Antibody Fv variants against a bacterial integron cassette protein

The binder, an antibody Fv, covered an aspartate-rich surface of a bacterial integron cassette protein. Its heavy chain (HC) lay over a short helix and the adjoining loop, while its light chain (LC) lay mainly across the neighbouring strands. All structures and outcomes here were computed, and none was tested by experiment.

Target sequence: MTLLTRGENTSIAEVTGISAIGLWLVAADREYFVPFADYPDFLQATVAQIYRVENPSPTQLYWPDLDVDIDLNALQEPERFPLVFQR

Starting design: VH: QVQLVQSGAEVKKPGASVKVSCKASGYTFTDHIINWMRQAPGQGLEWMGWIIPEGGLTTYADKFQGRVTFTLDTSISTAYMELSRLRSDDTAVYYCARQGFFGPGSHRAFDIWGQGTLVTVSS VL: DVVMTQSPLSLPVTLGQPASISCRSSQSLLTRSGKTYLHWYLQKPGQSPQLLIYLASKRFSGVPDRFSGSGSGTDFTLKISRVEAEDVGVYYCMQSYFLPLTFGQGTKLEIK

Folding the sequences together gives this model.
Amino acid sequence: MTLLTRGENTSIAEVTGISAIGLWLVAADREYFVPFADYPDFLQATVAQIYRVENPSPTQLYWPDLDVDIDLNALQEPERFPLVFQR
Amino acid sequence: QVQLVQSGAEVKKPGASVKVSCKASGYTFTDHIINWMRQAPGQGLEWMGWIIPEGGLTTYADKFQGRVTFTLDTSISTAYMELSRLRSDDTAVYYCARQGFFGPGSHRAFDIWGQGTLVTVSS
Amino acid sequence: DVVMTQSPLSLPVTLGQPASISCRSSQSLLTRSGKTYLHWYLQKPGQSPQLLIYLASKRFSGVPDRFSGSGSGTDFTLKISRVEAEDVGVYYCMQSYFLPLTFGQGTKLEIK
């Protein structure tokens, strides 16, 4: 085994972008879009609060500062929002 | 005095549309989500969806997707709900309600409700 | 969708006696922070609903202290320590943790 254990941040969720209508993240080597329309608690959060995300199970994300739970299986695939990207 | 004041009762025929207004006063309109509910005669409350004044972002309950549209006019602190292709089972009192502040500490309850708007759909 | 089930649906109570209303959710509303997004509303006859209890147990401003809420996870209770004539109406629980937001069926409280 390397110096890294399972659970090292290489496989854990990371917010990769924030836009006016949602945020982008990577989890389990896939990219996801979280629309603010469905998760409005992000709209008045600080950047630090948004970036502080946990991945307590393979399909679950949690933002402890916001008390937001997201099931990755409920999120729409990134390719379903190409026009939203372009603004 | 924080309040939401809705437009008056409407009588519609099947197939028509209705647009209900919800005017806010006494608070910063853009700091709160506006939720829409309906209540058929003698029945319970049903959530229709919400609109977030920042950016006009909407979420509709699946049952109403494709028939309901929420809009805003922030210059007059007013939210609107339009329901199209009306059916007799759309007869209900329609309510707007504000939701508390977003972010940390939000309670996500509806602390102020409009007085309700009766929409009657009959042949 | 999370189903909210209230019992009883009809609650005749003698004036001055306690009342208790149950609300059960089909999924746990316990969050990792310990908050519970479960709320109680009263709809008096001919009126719009009004908020009584939020976050399972917190009284909203102006609500008399004879009203209390309790519960966690899936089982919640609204209690009225001494029912007054002004308490007549339909009581609803609502969860605001999962989309879509959902209400219980309502409990009609009447003075017998």

Numbering runs sequentially along each chain, and residues without an HC or LC prefix belong to the target. At the start, HC Ile33, HC Trp50, HC Ile52 and HC Leu57 covered a hydrophobic patch formed by Phe36, Ala37, Pro40 and Leu43, and HC Arg108 made a salt bridge with Asp41. The LC loops met Asp38, Pro56, Tyr62, Asp67 and Asp69. Each candidate was made from, and compared with, the best design so far, called the parent.

When LC T31D was introduced, the predicted complex was far weaker. LC Thr31, in CDR-L1, had only grazed Asp67, and the candidate could not be placed reliably on the target. A new carboxylate beside that aspartate was probably repelled.

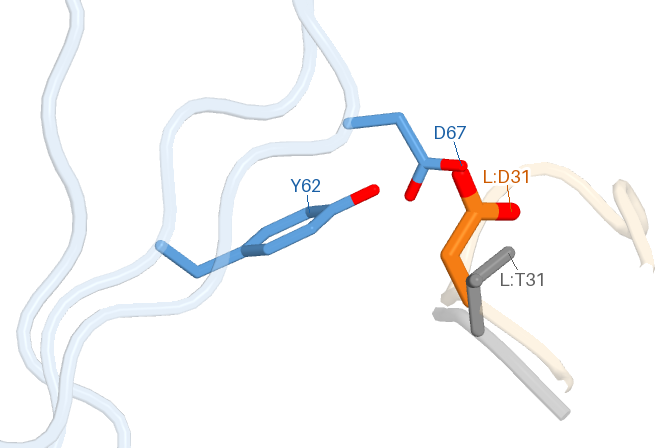
LC T31D is overlaid on the parent's pose near target Tyr62 and Asp67, with the old side chain gray, the new one orange and target residues blue. Dashes in these pictures mark polar contacts in a single prediction; the text goes by what most predictions agree on, which may be fewer bonds.

With LC Y97N in place, predicted binding fell. LC Tyr97, in CDR-L3, had rested against Asp69 and hydrogen-bonded to it. No dependable pose emerged, but asparagine may have been too short to reach that partner.

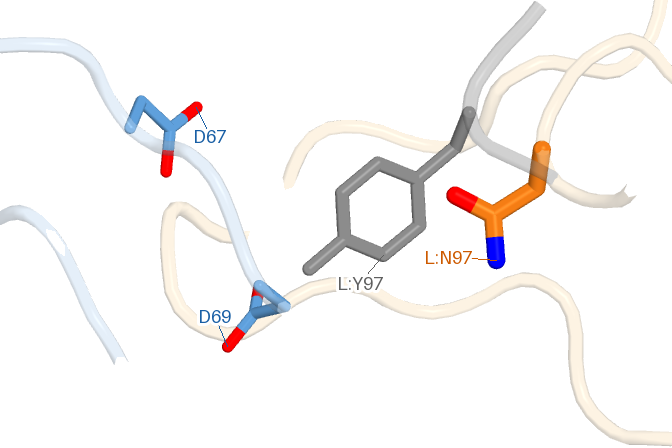
LC Y97N is shown with target Asp67 and Asp69.

Bearing HC T58E + LC L99Q, the binder was predicted to bind less strongly. HC Thr58 had lightly touched Ala37, while LC Leu99 had packed against Asp38. The candidate's pose was uncertain, and either the added negative charge or the loss of leucine packing could have been responsible.

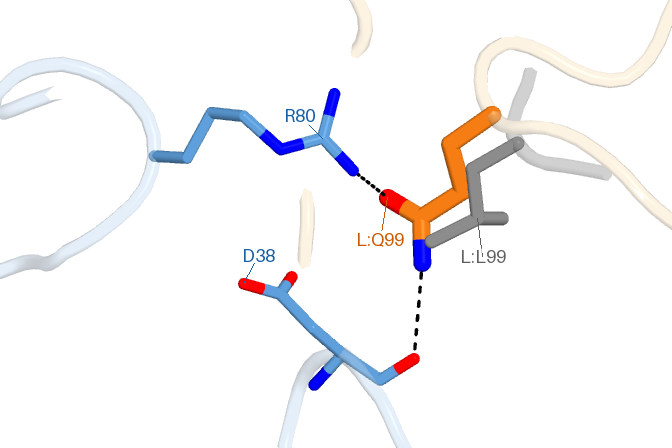
LC L99Q is shown with target Asp38 and Arg80.

Computed binding after HC R108G + LC R32S was far weaker. HC Arg108 had supplied the salt bridge to Asp41 and a hydrogen bond to the Asp67 backbone, and LC Arg32 had lain against Pro56 and Tyr62. No reliable pose remained. Removing two long, positive side chains from an acidic interface was plausibly costly, though their shares could not be separated.

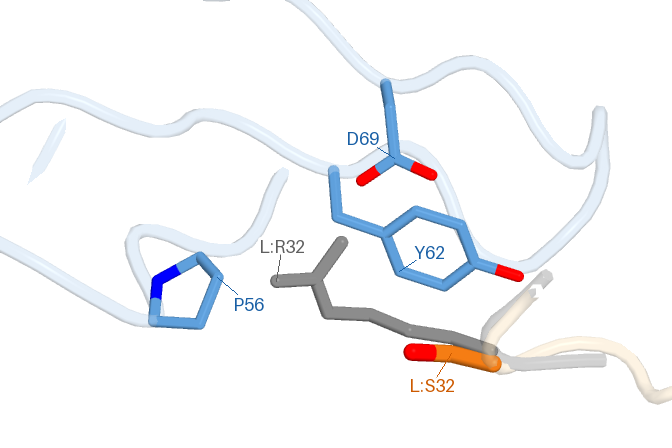
LC R32S is overlaid on the parent's pose near target Pro56, Tyr62 and Asp69.

When HC F102Y + HC P104Y was introduced, the modelled complex was weaker. In CDR-H3, HC Phe102 had contacted Pro40 and Gln44, and HC Pro104 had contacted Leu66. Extra bulk or a changed loop shape may have interfered, but the pose was too uncertain to tell.

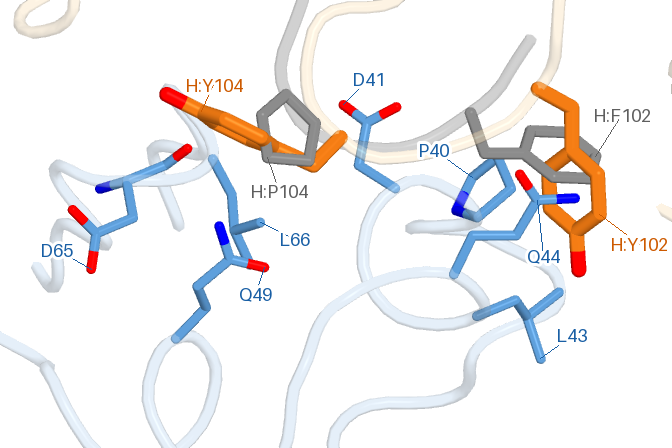
HC F102Y + HC P104Y is overlaid on the parent's pose near target Pro40, Asp41, Leu43, Gln44 and Leu66.

With HC F102L in place, predicted binding stayed about level. Leucine only brushed Pro40, Leu43 and Gln44, while HC Pro104 gained packing against Ala45. The phenyl ring's closer contact appeared dispensable, or was offset by that gain.

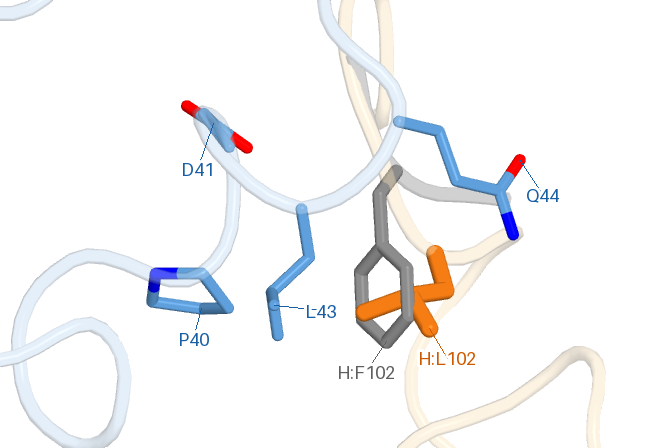
HC F102L is shown with target Pro40, Asp41, Leu43 and Gln44.

Bearing LC Y97K, the binder was expected to bind with roughly unchanged strength. Tyrosine's hydrogen bond and packing gave way to a faint contact with Asp69. Unlike asparagine, lysine is long and positive, so attraction to the nearby aspartates may have compensated.

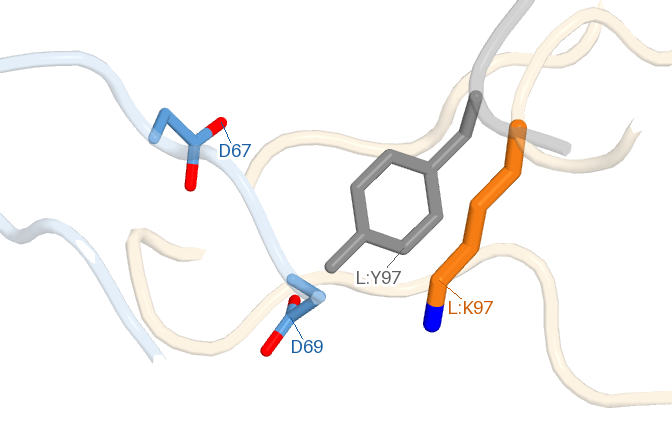
LC Y97K is shown with target Asp67 and Asp69.

Predicted binding after HC G103P + LC Y97W was weaker. HC Gly103 had just reached Asp41, and LC Tyr97 had bonded to Asp69. Proline restricts the backbone, and tryptophan is bulkier than tyrosine and lacks its hydroxyl. Either could have hurt, and no trustworthy pose was available to inspect.

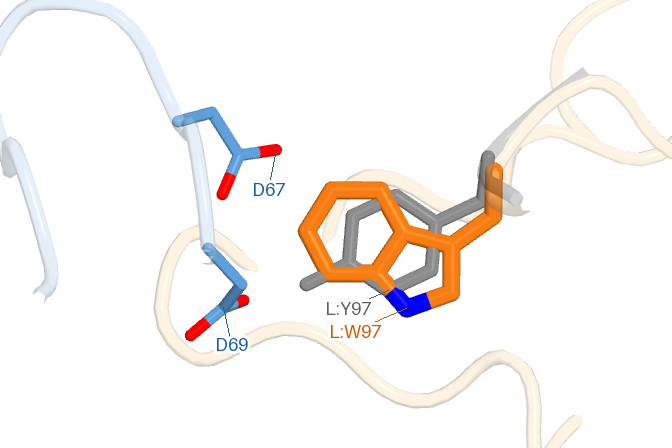
LC Y97W is overlaid on the parent's pose near target Asp67 and Asp69.

When HC I33L was introduced, the computed complex was about as tight as before. Leucine at this CDR-H1 position covered Pro40 as isoleucine had. Elsewhere, LC Arg32 gained a salt bridge with Glu54 and LC Phe98 met Ala74, without evident benefit. The starting design remained the parent.

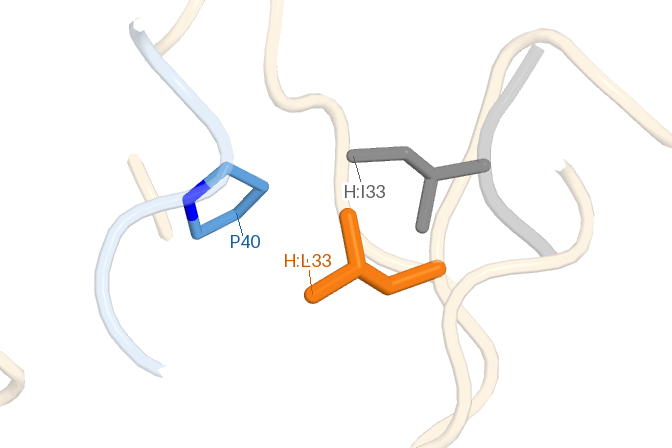
HC I33L is shown with target Pro40.

With LC T31N in place, predicted binding rose. Where threonine had scarcely reached Asp67, asparagine formed a hydrogen bond to it. Its neutral amide can donate to a carboxylate, which probably explained the contrast with the similarly sized aspartate. This candidate became the parent.

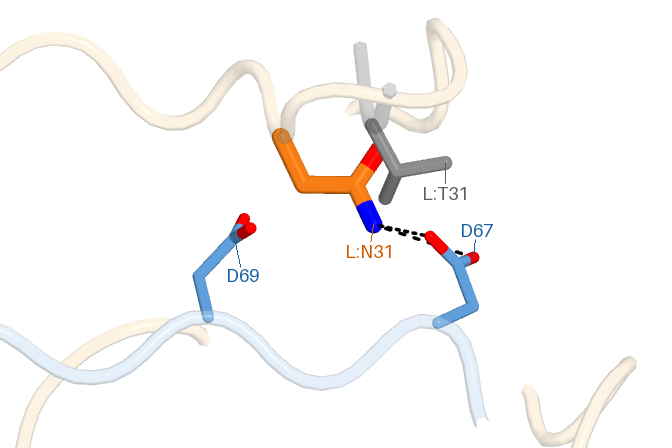
LC T31N is shown with target Asp67 and Asp69.

Bearing LC R32Y, the binder was predicted to bind more strongly. Tyrosine kept arginine's packing against Pro56 and Tyr62 and its backbone hydrogen bond to Asp69, and added packing against Asp69. A rigid ring likely fitted the proline and tyrosine surface better than a flexible chain. The mutation was carried forward alongside LC T31N.

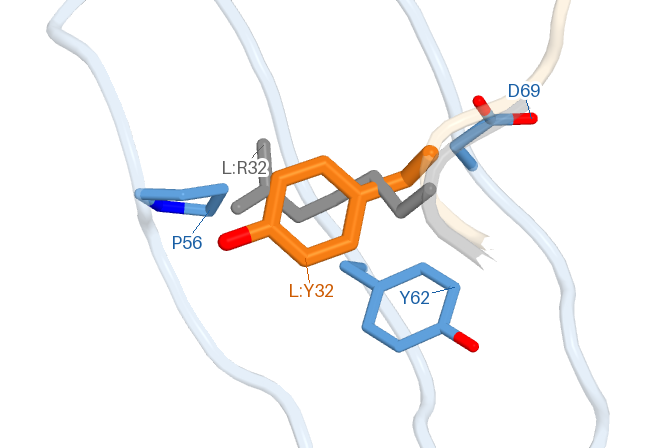
LC R32Y is shown with target Pro56, Tyr62 and Asp69.

Modelled binding after HC F101T + LC Y32F was about the same. HC Thr101 lost the contact that phenylalanine had made with Pro40, whereas LC Phe32 reproduced all of tyrosine's contacts. This suggested that the ring mattered more than its hydroxyl, although the two mutations could have offset each other. The parent was retained.

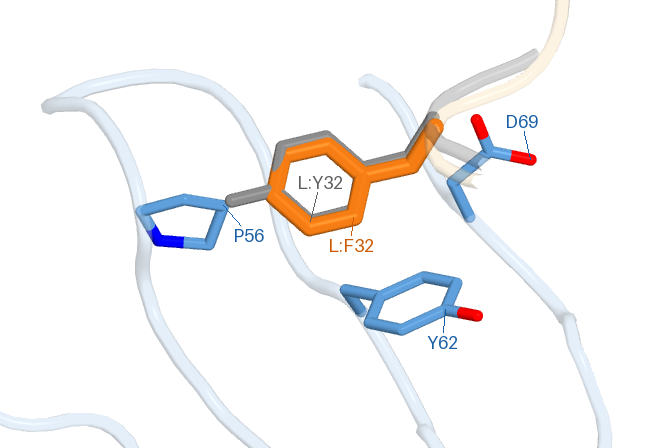
LC Y32F is shown with target Pro56, Tyr62 and Asp69.

When LC Y32V + LC Y97L was introduced, the predicted complex was far weaker. Both tyrosines had contacted Asp69, and LC Tyr32 had also covered Pro56 and Tyr62. The candidate found no convincing pose. Smaller aliphatic side chains presumably left the strands poorly covered, but neither mutation was tested alone.

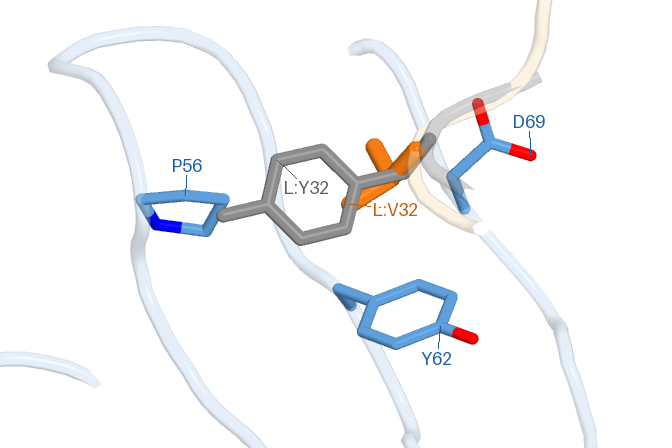
LC Y32V is shown with target Pro56, Tyr62 and Asp69.

With LC L99G in place, computed binding fell. Leucine had leaned against Asp38, and glycine made no lasting contact with the target. The lost packing was the likely cause, perhaps together with a looser CDR-L3.

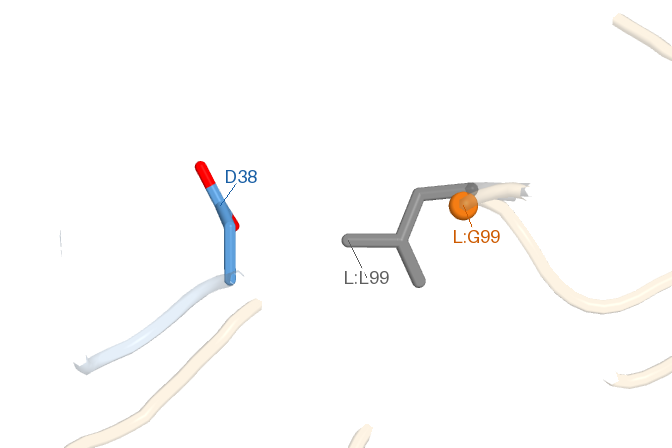
LC L99G is shown with target Asp38.

Bearing HC E54W + LC N31R, the binder was expected to bind less strongly. In CDR-H2, HC Trp54 packed against Leu43, which glutamate had only skimmed. LC Arg31 traded the hydrogen bond to Asp67 for packing against Asp69, which in turn lost its packing with LC Tyr32 and its hydrogen bond with LC Tyr97. Arginine may have crowded its neighbours, though tryptophan could also have contributed.

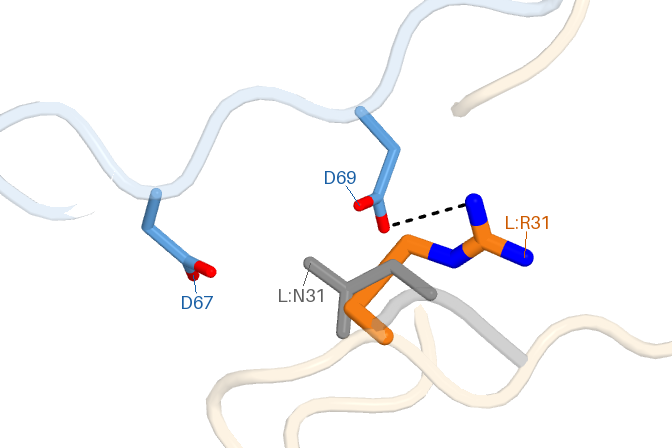
LC N31R is shown with target Asp67 and Asp69.

Predicted binding after HC G55Y was essentially the same. Glycine had made no persistent contact, while tyrosine lay against Leu43 and hydrogen-bonded to its backbone. These added contacts did not explain the level result, and the mutation was not kept.

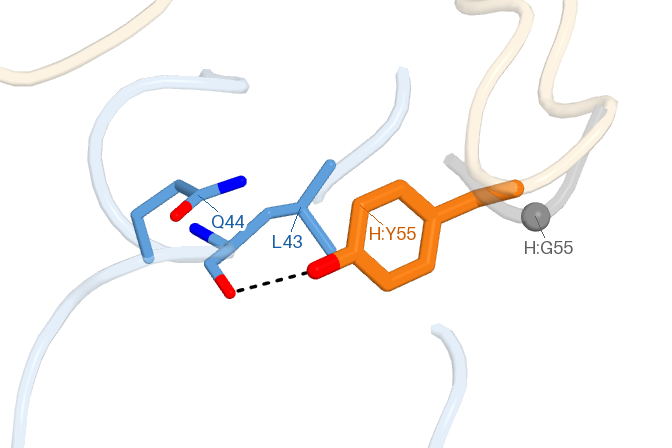
HC G55Y is shown with target Leu43 and Gln44.

When HC F102K + LC N31T was introduced, the modelled complex was tighter. HC Phe102 had packed against Leu43 and Gln44 in the parent, whereas lysine merely grazed Gln44. The restored LC Thr31 lay against Asp69 instead of bonding to Asp67. LC Ser33 also released Asp67, gaining side-chain and backbone hydrogen bonds to Asp69 and packing against Tyr62. Meanwhile, Asp69 lost its packing with LC Tyr32 and its hydrogen bond with LC Tyr97, so those losses alone could not account for the earlier result with LC Arg31. Added positive charge near an acidic surface and the rearranged CDR-L1 contacts may both have helped, but neither mutation was isolated on this parent. Both were kept.

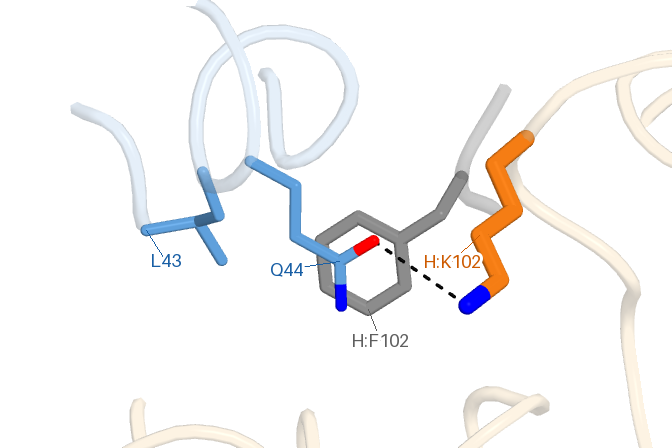
HC F102K is shown with target Leu43 and Gln44.

That candidate ranked best overall, with a confidently modelled interface and far stronger predicted binding than the start. Because LC position 31 had returned to threonine, it differed from the start only by HC F102K + LC R32Y.

Final design: VH: QVQLVQSGAEVKKPGASVKVSCKASGYTFTDHIINWMRQAPGQGLEWMGWIIPEGGLTTYADKFQGRVTFTLDTSISTAYMELSRLRSDDTAVYYCARQGFKGPGSHRAFDIWGQGTLVTVSS VL: DVVMTQSPLSLPVTLGQPASISCRSSQSLLTYSGKTYLHWYLQKPGQSPQLLIYLASKRFSGVPDRFSGSGSGTDFTLKISRVEAEDVGVYYCMQSYFLPLTFGQGTKLEIK

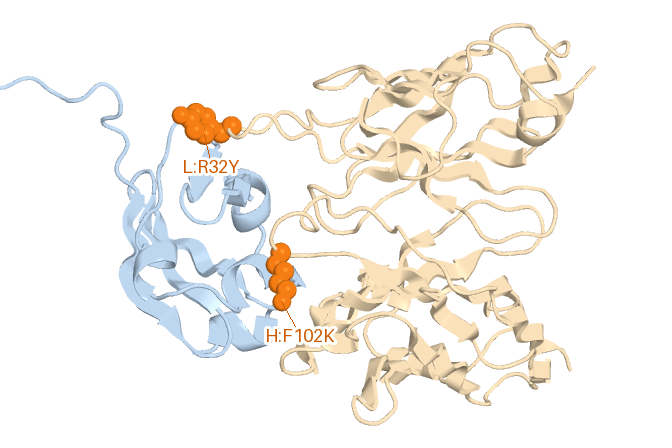
The final complex is shown with the target pale blue, the binder pale orange, and the changed side chains, HC Lys102 and LC Tyr32, as orange spheres.

Overall, the predictions favored hydrophobic cover for Phe36, Ala37, Pro40 and Leu43, supplied by HC Ile33, HC Ile52, HC Leu57 and HC Phe101, with HC Trp50 and HC Thr59 hydrogen-bonding to the Ala37 backbone. Around the aspartates they favored hydrogen-bond donors and positive charge. HC Arg108 paired with Asp41, LC Lys35 paired with Asp67 and Asp69, and LC Ser33 bonded to Asp69. Most of these positions were never varied alone, so their roles rested on modelled contacts.

The comparisons favored an aromatic ring at LC 32 against Pro56 and Tyr62, a small neutral polar residue at LC 31, and leucine at LC 99 against Asp38. LC 97 was suited by tyrosine, which finally lay along Asp69, Ile70 and Asp71, and it tolerated lysine. HC 102 did not need a ring, and extra aromatic contact with Leu43 brought no evident gain. The predictions argued against placing an acid beside Asp67, shortening LC 97 or LC 99, and stripping out the interface arginines or the LC tyrosines in pairs.